# Designing a minibinder for a Xanthocytophaga DinB family protein

Target sequence: MYTFSEIKIALSESLAKIEQFIQTVSPTILHAKPTVKWSIAEELFHLISSDMGSAQAFCQSVARLRETKHILRNYNEIVAEYREKYATGGIVIPTHLVPDEETHNRQQMQFLDDFSRAASALQQSLSTWTEDILDLFTVWKHPLLGPVTAREMLFFTIFHNRHHLASMQAKQTYLENNAKM

Starting binder sequence: RRLSRMEFIIEFFQLFFQFQNEFDDLGITQEEEQELFRELRRQFEKGKVSNPTELIELFLSKL

Structure prediction before any mutation:
Amino acid sequence: MYTFSEIKIALSESLAKIEQFIQTVSPTILHAKPTVKWSIAEELFHLISSDMGSAQAFCQSVARLRETKHILRNYNEIVAEYREKYATGGIVIPTHLVPDEETHNRQQMQFLDDFSRAASALQQSLSTWTEDILDLFTVWKHPLLGPVTAREMLFFTIFHNRHHLASMQAKQTYLENNAKM
Amino acid sequence: RRLSRMEFIIEFFQLFFQFQNEFDDLGITQEEEQELFRELRRQFEKGKVSNPTELIELFLSKL
Repeated sequence: MYTFSEIKIALSESLAKIEQFIQTVSPTILHAKPTVKWSIAEELFHLISSDMGSAQAFCQSVARLRETKHILRNYNEIVAEYREKYATGGIVIPTHLVPDEETHNRQQMQFLDDFSRAASALQQSLSTWTEDILDLFTVWKHPLLGPVTAREMLFFTIFHNRHHLASMQAKQTYLENNAKM
Repeated sequence: RRLSRMEFIIEFFQLFFQFQNEFDDLGITQEEEQELFRELRRQFEKGKVSNPTELIELFLSKL
């Protein structure tokens, strides 16, 4: 994916797949904890918060943003750089993206409502952006990726959605198989 | 009164993006930034933050 149109389609698809996952996840698995890993519910809180954060990044006034000075990265380059730096240094997760105690009290329908709000906010936040400005300004200094343009932020958001969906699906499969055993 | 969890997340990110360029210009480390926002979250959860923008500006003035 390269054009803004293609990116918006990929983003919409990534969000729809997460909504479908939330609609079908078993309530008995939602809060089950692997030994040292987040539960599916905790991972959903992290993902909801991150997608709302992306929405807020795109809601910034372009007039307040700084011009991009780095060499632009495509989707695969963003993914490769993130994975490399994550493996070598771990990630410092912003405080509000760390699951809180309220997460343990949330039900499937509350996660669906929260995610639908984040997804809608994110998609609506793109309305002021156009192909010609996607690469001109830095929207965020990412902890691992450094400064990112709007296009690079979209690439990261899509990857992040895909990554966590795969992670939650793997947890679901693991938990379902262990319950049968 | 008390913000919903989603309202808190939105306000937190708005403040983060409002100040990120100033933090970068002042050479504030990621660790320092996270400590500030951890304290801000803690005060939000206690209902003690009346003006979070002023709290951040006061922090910056002491550097």

Every structure and binding outcome here is computed, not measured.

## Arginine in place of Gln30, methionine in place of Gln34, glutamine in place of Arg38, phenylalanine in place of Arg41

How do these mutations in the binder's second helix compare with the starting design?

The modelled interface deteriorates sharply. Binder Gln34 and Arg41 hydrogen-bond to the backbone of target Thr95; their nonpolar replacements keep some packing but lose those bonds. This target loop may need polar partners. The starting design remains the incumbent, the best so far.

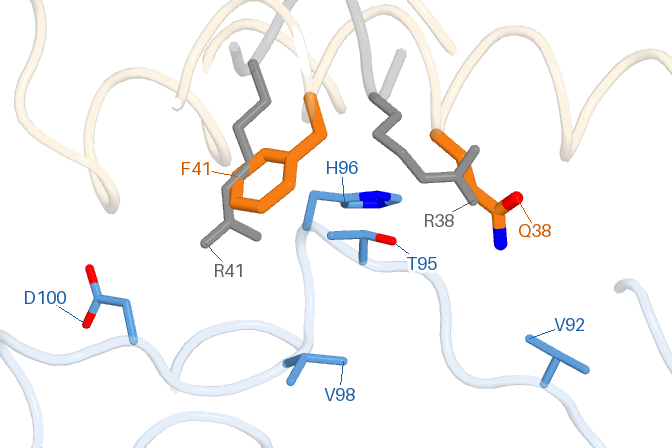
Phenylalanine in place of Arg41 and glutamine in place of Arg38 near target Thr95 and His96, with old side chains gray, new ones orange and target residues blue. Each close-up shows one of several predicted models, with close polar atoms joined by dashes; some don't hold up in repeat predictions, and the text doesn't count them.

## Phenylalanine in place of Met6, aspartate in place of Ile10, histidine in place of Phe13, asparagine in place of Gln34

What follows from changing both binder helices?

Predicted affinity is higher. Phe6 extends Met6's packing to target Phe45, Ile48, Ser49 and Arg106. Asp10 and His13 add hydrogen bonds that their nonpolar predecessors cannot make, to target Gln56 and His96 respectively. Asn34 bonds to target Ile93 as well as Thr95. No single mutation can be credited, and all four enter the incumbent.

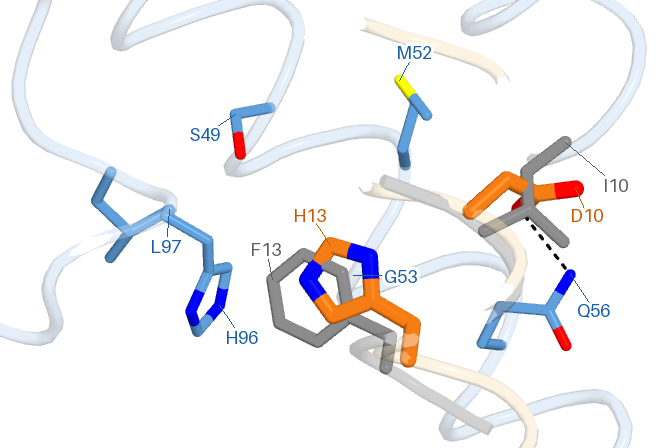
Histidine in place of Phe13 and aspartate in place of Ile10, with target Met52, Gln56 and His96.

## Tyrosine in place of His13, valine in place of Phe17, asparagine in place of Asp25, leucine in place of Arg38

How does this step, mostly in the binder's first helix, fare?

The variant is far less likely to bind, by the model, and has no reliable placement. Tyrosine may crowd His13's site by target Gly53, valine offers less than Phe17 to target Trp140, and asparagine lacks Asp25's charge for target Arg66. The incumbent stays.

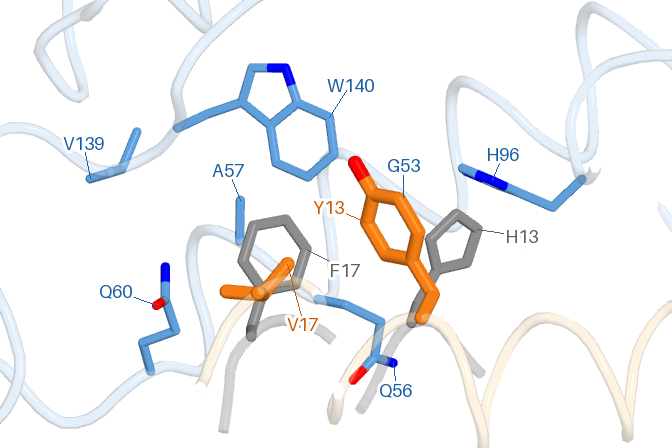
Tyrosine in place of His13 and valine in place of Phe17, with target Gln56, His96 and Trp140.

## Glutamine in place of Ile9, histidine in place of Glu33

What does one mutation in each binder helix do?

Predicted affinity falls, and neither is kept. Gln9 gains hydrogen bonds to target Ser49 and His96 but gives up Ile9's packing against target Phe45, which may matter more. Binder position 33 contributes little contact either way.

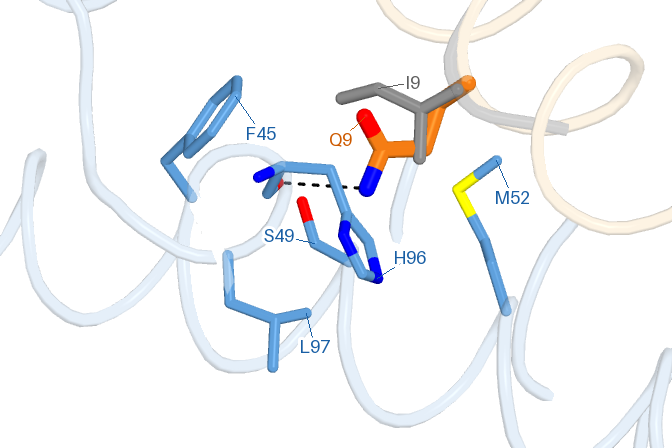
Glutamine in place of Ile9, with target Phe45, Ser49 and His96.

## Asparagine in place of Asp10, serine in place of Gln20

How does the binder respond to these polar exchanges in its first helix?

It is predicted to bind much more weakly, so the incumbent holds. Asn10 still bonds to target Gln56, but Ser20 loses Gln20's hydrogen bonds to target Gln60 and the backbone of Val139 and Lys141. Serine is probably too short to reach.

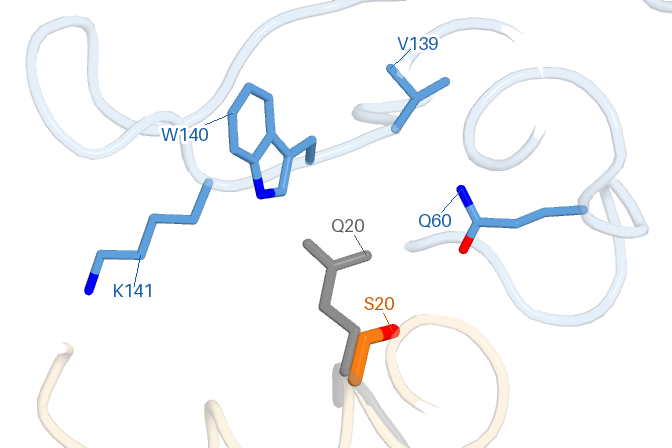
Serine in place of Gln20, with target Gln60, Val139 and Lys141.

## Alanine in place of Ile9, asparagine in place of Asp10, threonine in place of Phe17, tyrosine in place of Phe37

What happens when these mutations span both binder helices?

The modelled interface deteriorates, and the set is dropped. Ala9 only grazes target His96, and Thr17 keeps target Gln60 while losing Gln56, Ala57 and Trp140. Tyr37 packs as Phe37 does, so lost bulk in the first helix is a plausible cause.

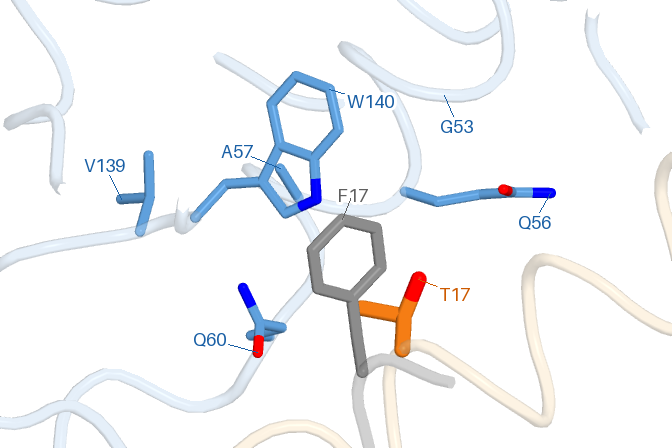
Threonine in place of Phe17, with target Ala57, Gln60 and Trp140.

## Leucine in place of Phe17, alanine in place of Glu31, leucine in place of Glu33, glutamate in place of Phe37

How does this step, mostly in the binder's second helix, turn out?

By the model, binding is less likely, leaving the incumbent unchanged. Glu37 adds hydrogen bonds to target His96, but Leu17 misses target Ala57 and Trp140. Hydrophobicity alone may not replace the reach of Phe17's ring.

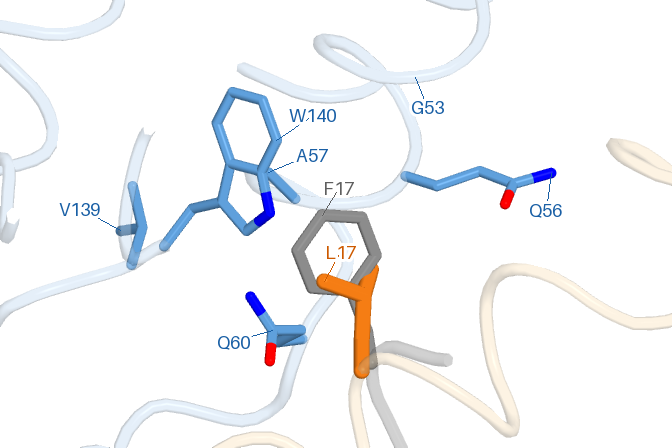
Leucine in place of Phe17, with target Gln56, Ala57 and Trp140.

## Tyrosine in place of Ile9, glutamate in place of Asn51

What comes of mutating the binder's first helix and a loop?

The modelled interface improves, and both mutations join the incumbent. Tyr9 keeps Ile9's packing on target Phe45 and His96 and adds a hydrogen bond to target Asp100, a combination suited to a ring tipped with a hydroxyl. Binder Phe6 shifts from target Phe45 toward Arg117. Position 51 has no steady target contact before or after, so Tyr9 is the likelier cause, though it is not tested alone.

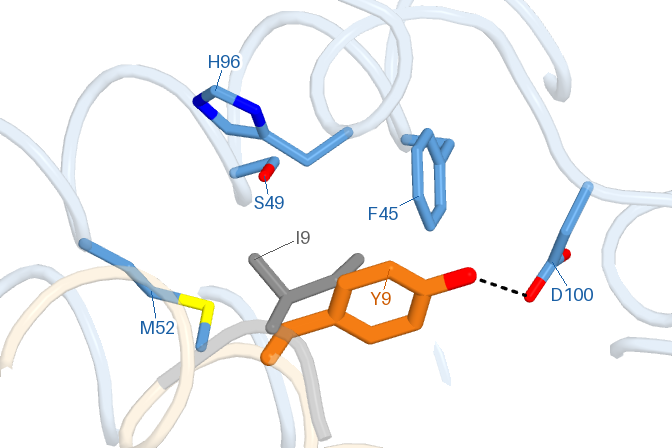
Tyrosine in place of Ile9, with target Phe45, His96 and Asp100.

## Aspartate in place of Tyr9, leucine in place of Phe16, histidine in place of Asn21, aspartate in place of Glu45

How do these mutations across the binder's helices compare with the incumbent?

Predicted affinity is far lower, with no dependable bound structure, and none is retained. Asp9 would put a negative charge near target Asp100. Phe16's packing on target Trp140 and Asn21's bond to the backbone of target Arg64 are also at stake.

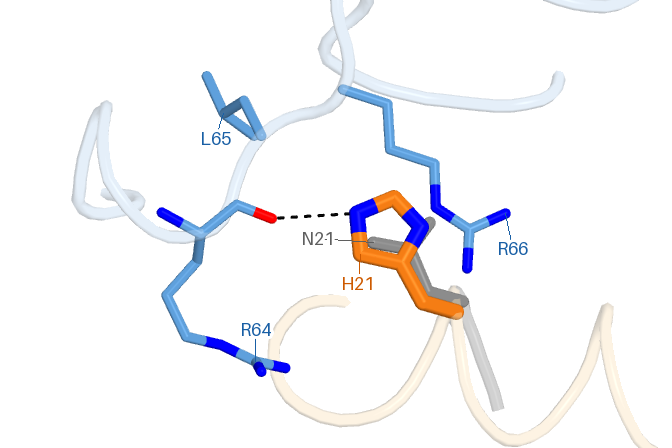
Histidine in place of Asn21, with target Arg64, Leu65 and Arg66.

## Methionine in place of Phe6, glutamate in place of Arg38

What if binder position 6 regains its original residue while position 38 reverses charge?

The modelled interface deteriorates greatly, and the incumbent stands. Met6 rests against target Phe45 and Ile48, abandoning Phe6's contacts with target Met52, Asp114, Arg117 and Ala118. Glu38 gains a hydrogen bond to target Thr95, so the missing ring is the more obvious suspect.

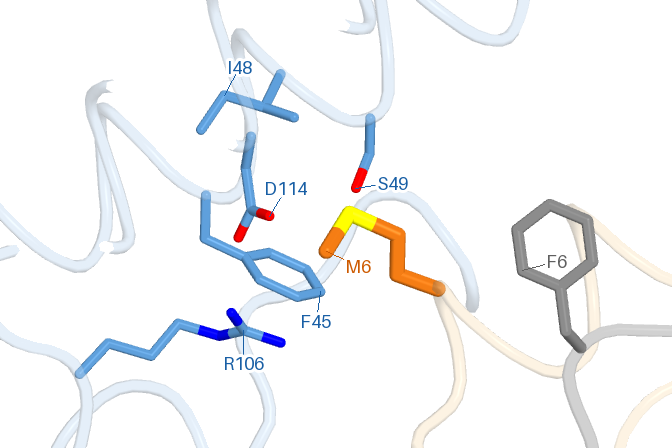
Methionine in place of Phe6 near target Phe45 and Ile48, with the old binder overlaid on the new pose.

## Serine in place of Asp25, threonine in place of Asn34

What do small hydroxyl side chains do in these two binder helices?

Much weaker binding is predicted, and both are discarded. Ser25 cannot form Asp25's salt bridge to target Arg66. Thr34 bonds to target Thr95 only through backbone, whereas Asn34 engages both Ile93 and Thr95 on the target, probably thanks to its amide.

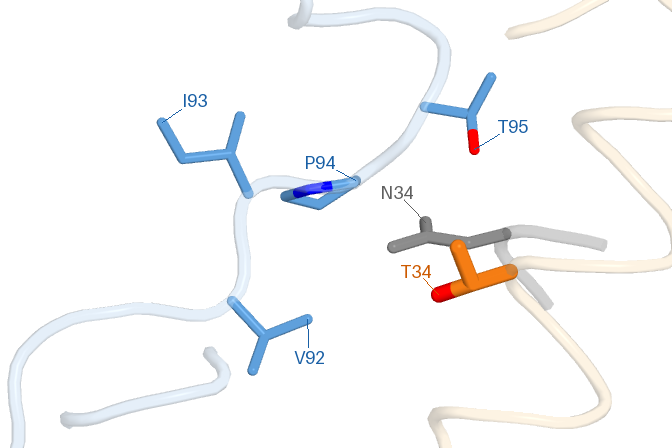
Threonine in place of Asn34, with target Ile93, Pro94 and Thr95.

## Phenylalanine in place of Tyr9, aspartate in place of Asn21

How do these close chemical relatives fare in the binder's first helix?

The model finds binding far less likely and settles on no placement; the incumbent remains. Phe9 lacks the hydroxyl for target Asp100, and aspartate cannot donate Asn21's hydrogen bond to the backbone of target Arg64. Earlier incumbents manage with Ile9, so the hydroxyl alone is an incomplete explanation.

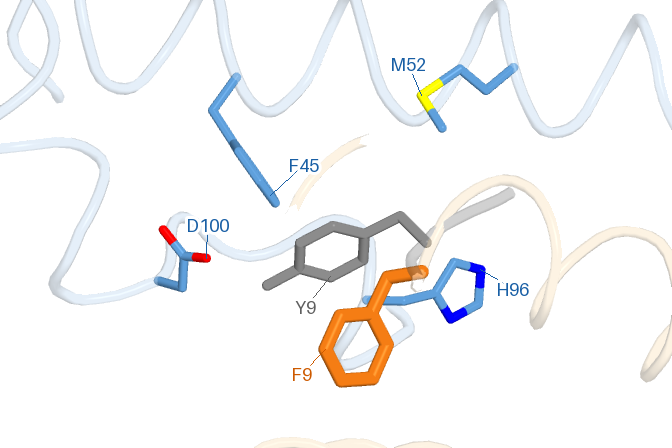
Phenylalanine in place of Tyr9 near target Phe45 and Asp100, with the variant overlaid on the earlier design's pose.

## Asparagine in place of Phe12, glutamine in place of His13, tyrosine in place of Asp24, tryptophan in place of Arg41

What results when the binder loses two rings and gains two elsewhere?

Predicted affinity drops steeply, no trustworthy complex emerges, and nothing carries forward. In the incumbent, Phe12 and His13 pack against target His96, His13 bonds to target Ser49, and Asp24 pairs with target Arg66 and Lys141. Disturbing any of these could contribute.

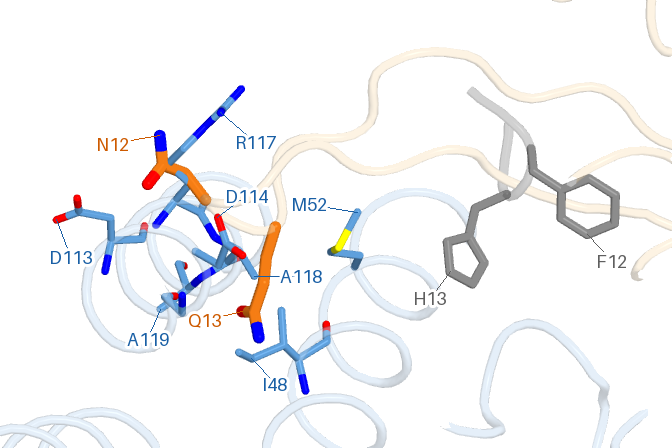
Glutamine in place of His13 and asparagine in place of Phe12, overlaid on the earlier design's pose, with target Ile48, Met52 and Asp114.

## Glutamate in place of Arg5, tyrosine in place of Phe12, lysine in place of Gln14, leucine in place of Glu33

How does this step, including a charge reversal in the binder's first helix, fare?

Predicted affinity is essentially unchanged, so the incumbent stays. Arg5 pairs with target Asp100 but sits near the like-charged Arg106; Glu5 pairs with target Arg106 but sits near Asp100 and Glu102. The trade may roughly cancel. Tyr12 and Lys14 preserve packing on target His96 and Gln56 respectively.

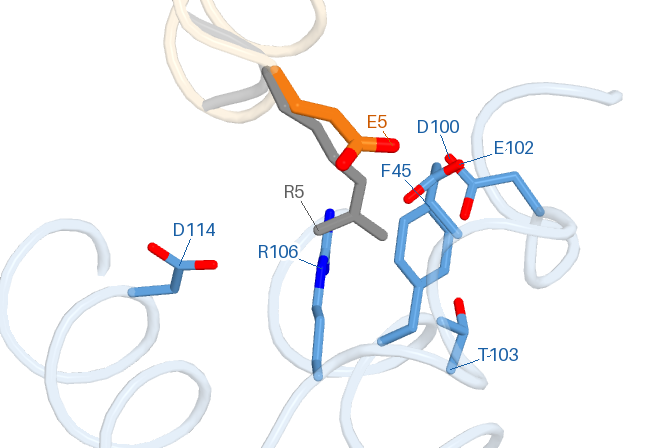
Glutamate in place of Arg5, with target Asp100, Glu102 and Arg106.

## Valine in place of Ser4, glycine in place of Phe6, lysine in place of Asp10, aspartate in place of Gln20

What do these mutations in and just before the binder's first helix do?

The variant is much less likely to bind, by the model, which cannot place it with confidence. Glycine removes Phe6's packing surface and can destabilize a helix. The hydrogen bonds of Asp10 and Gln20 to target Gln56 and Gln60 are also at risk. The incumbent is kept.

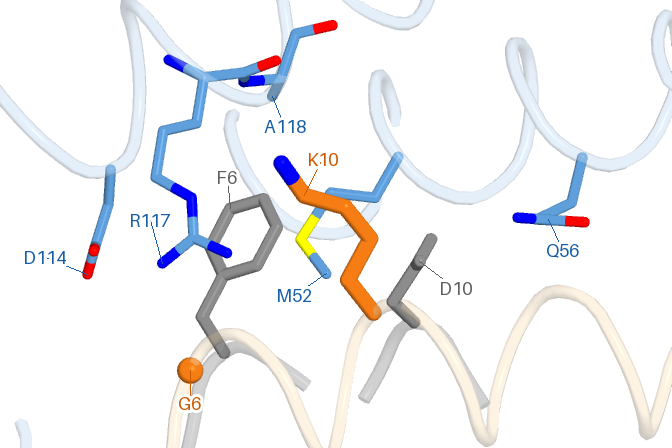
Glycine in place of Phe6 and lysine in place of Asp10, overlaid on the earlier design's pose, with target Met52, Gln56 and Arg117.

## Valine in place of Phe6, glutamine in place of Arg38

How does the binder fare with a smaller residue in each helix?

It is predicted to bind more weakly, and neither mutation is adopted. Of Phe6's target partners, Val6 reaches only Arg117, again suggesting that a large ring fits best. Gln38's packing against target Thr95 does not appear to compensate.

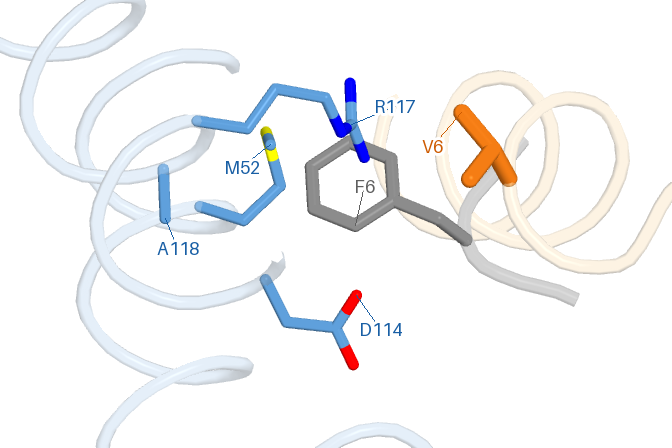
Valine in place of Phe6, with target Met52, Asp114 and Arg117.

## Glutamate in place of Arg5, arginine in place of Glu7

What happens when two charges trade places in the binder's first helix?

The modelled interface deteriorates, so the incumbent holds. Glu5 bonds to target Gln110, with no salt bridge replacing Arg5's, and Arg7 makes no lasting contact. Since Glu5 is tolerated in an earlier step, its effect seems to depend on accompanying mutations.

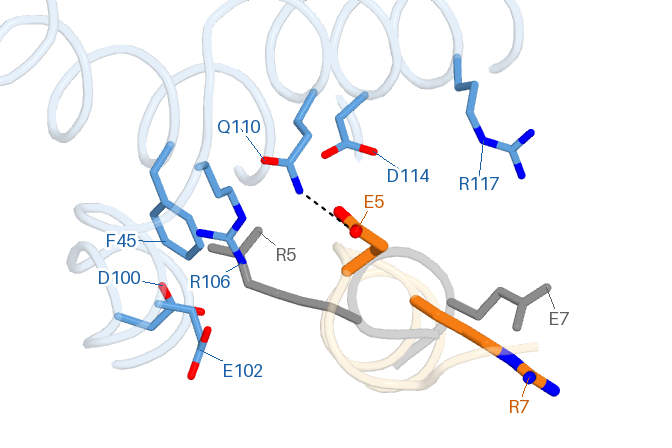
Glutamate in place of Arg5 and arginine in place of Glu7, with target Asp100, Gln110 and Arg117.

## Glycine in place of Phe12, alanine in place of Asp24

What does trimming these side chains in the binder's first helix do?

Predicted affinity is much lower, and both are set aside. Gly12 loses Phe12's packing on target His96, and Ala24 loses Asp24's salt bridges to target Arg66 and Lys141. Either loss could be responsible.

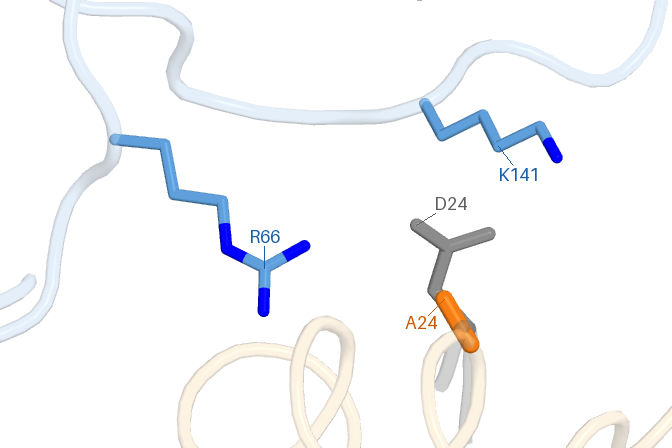
Alanine in place of Asp24, with target Arg66 and Lys141.

## The final design and what the target wants

The best design overall is the last incumbent: RRLSRFEFYDEFHQLFFQFQNEFDDLGITQEEENELFRELRRQFEKGKVSEPTELIELFLSKL

It carries Phe6, Tyr9, Asp10, His13, Asn34 and Glu51. It has a confidently modelled interface and is predicted to bind far more tightly than the start.

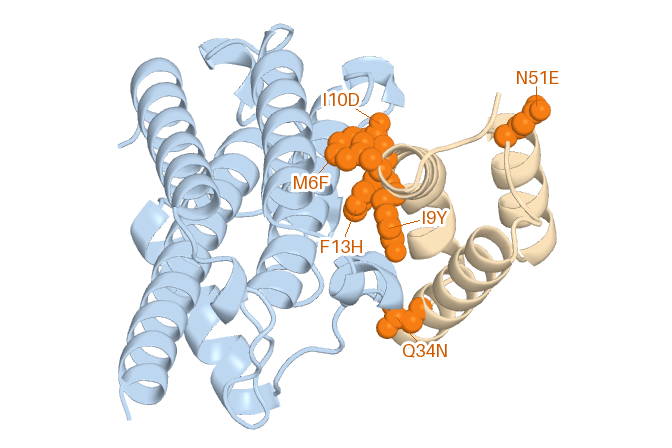
The whole final complex, with the target pale blue, the binder pale orange and side chains that differ from the start as orange spheres.

Every step combines mutations, so preferences at single positions are inferences. The predictions favor rings along the binder's first helix: Phe6 against target Met52 and Arg117, Tyr9 between target Phe45 and Asp100, Phe12 and His13 against target His96, and Phe16 and Phe17 against target Trp140.

They also favor polar groups of the right reach: Asp10 for target Gln56, Gln20 for target Gln60 and the backbone of Val139 and Lys141, and Asn21 for the backbone of target Arg64. Acidic Asp24 and Asp25 suit target Arg66, with Asp24 also meeting Lys141. In the binder's second helix, Asn34 and Arg41 supply hydrogen bonds to the target backbone between Ile93 and Val98.

The predictions argue against smaller side chains at binder positions 6, 9, 12, 17 and 20, against removing the charge at 24 or 25, and against giving up the amide at 34.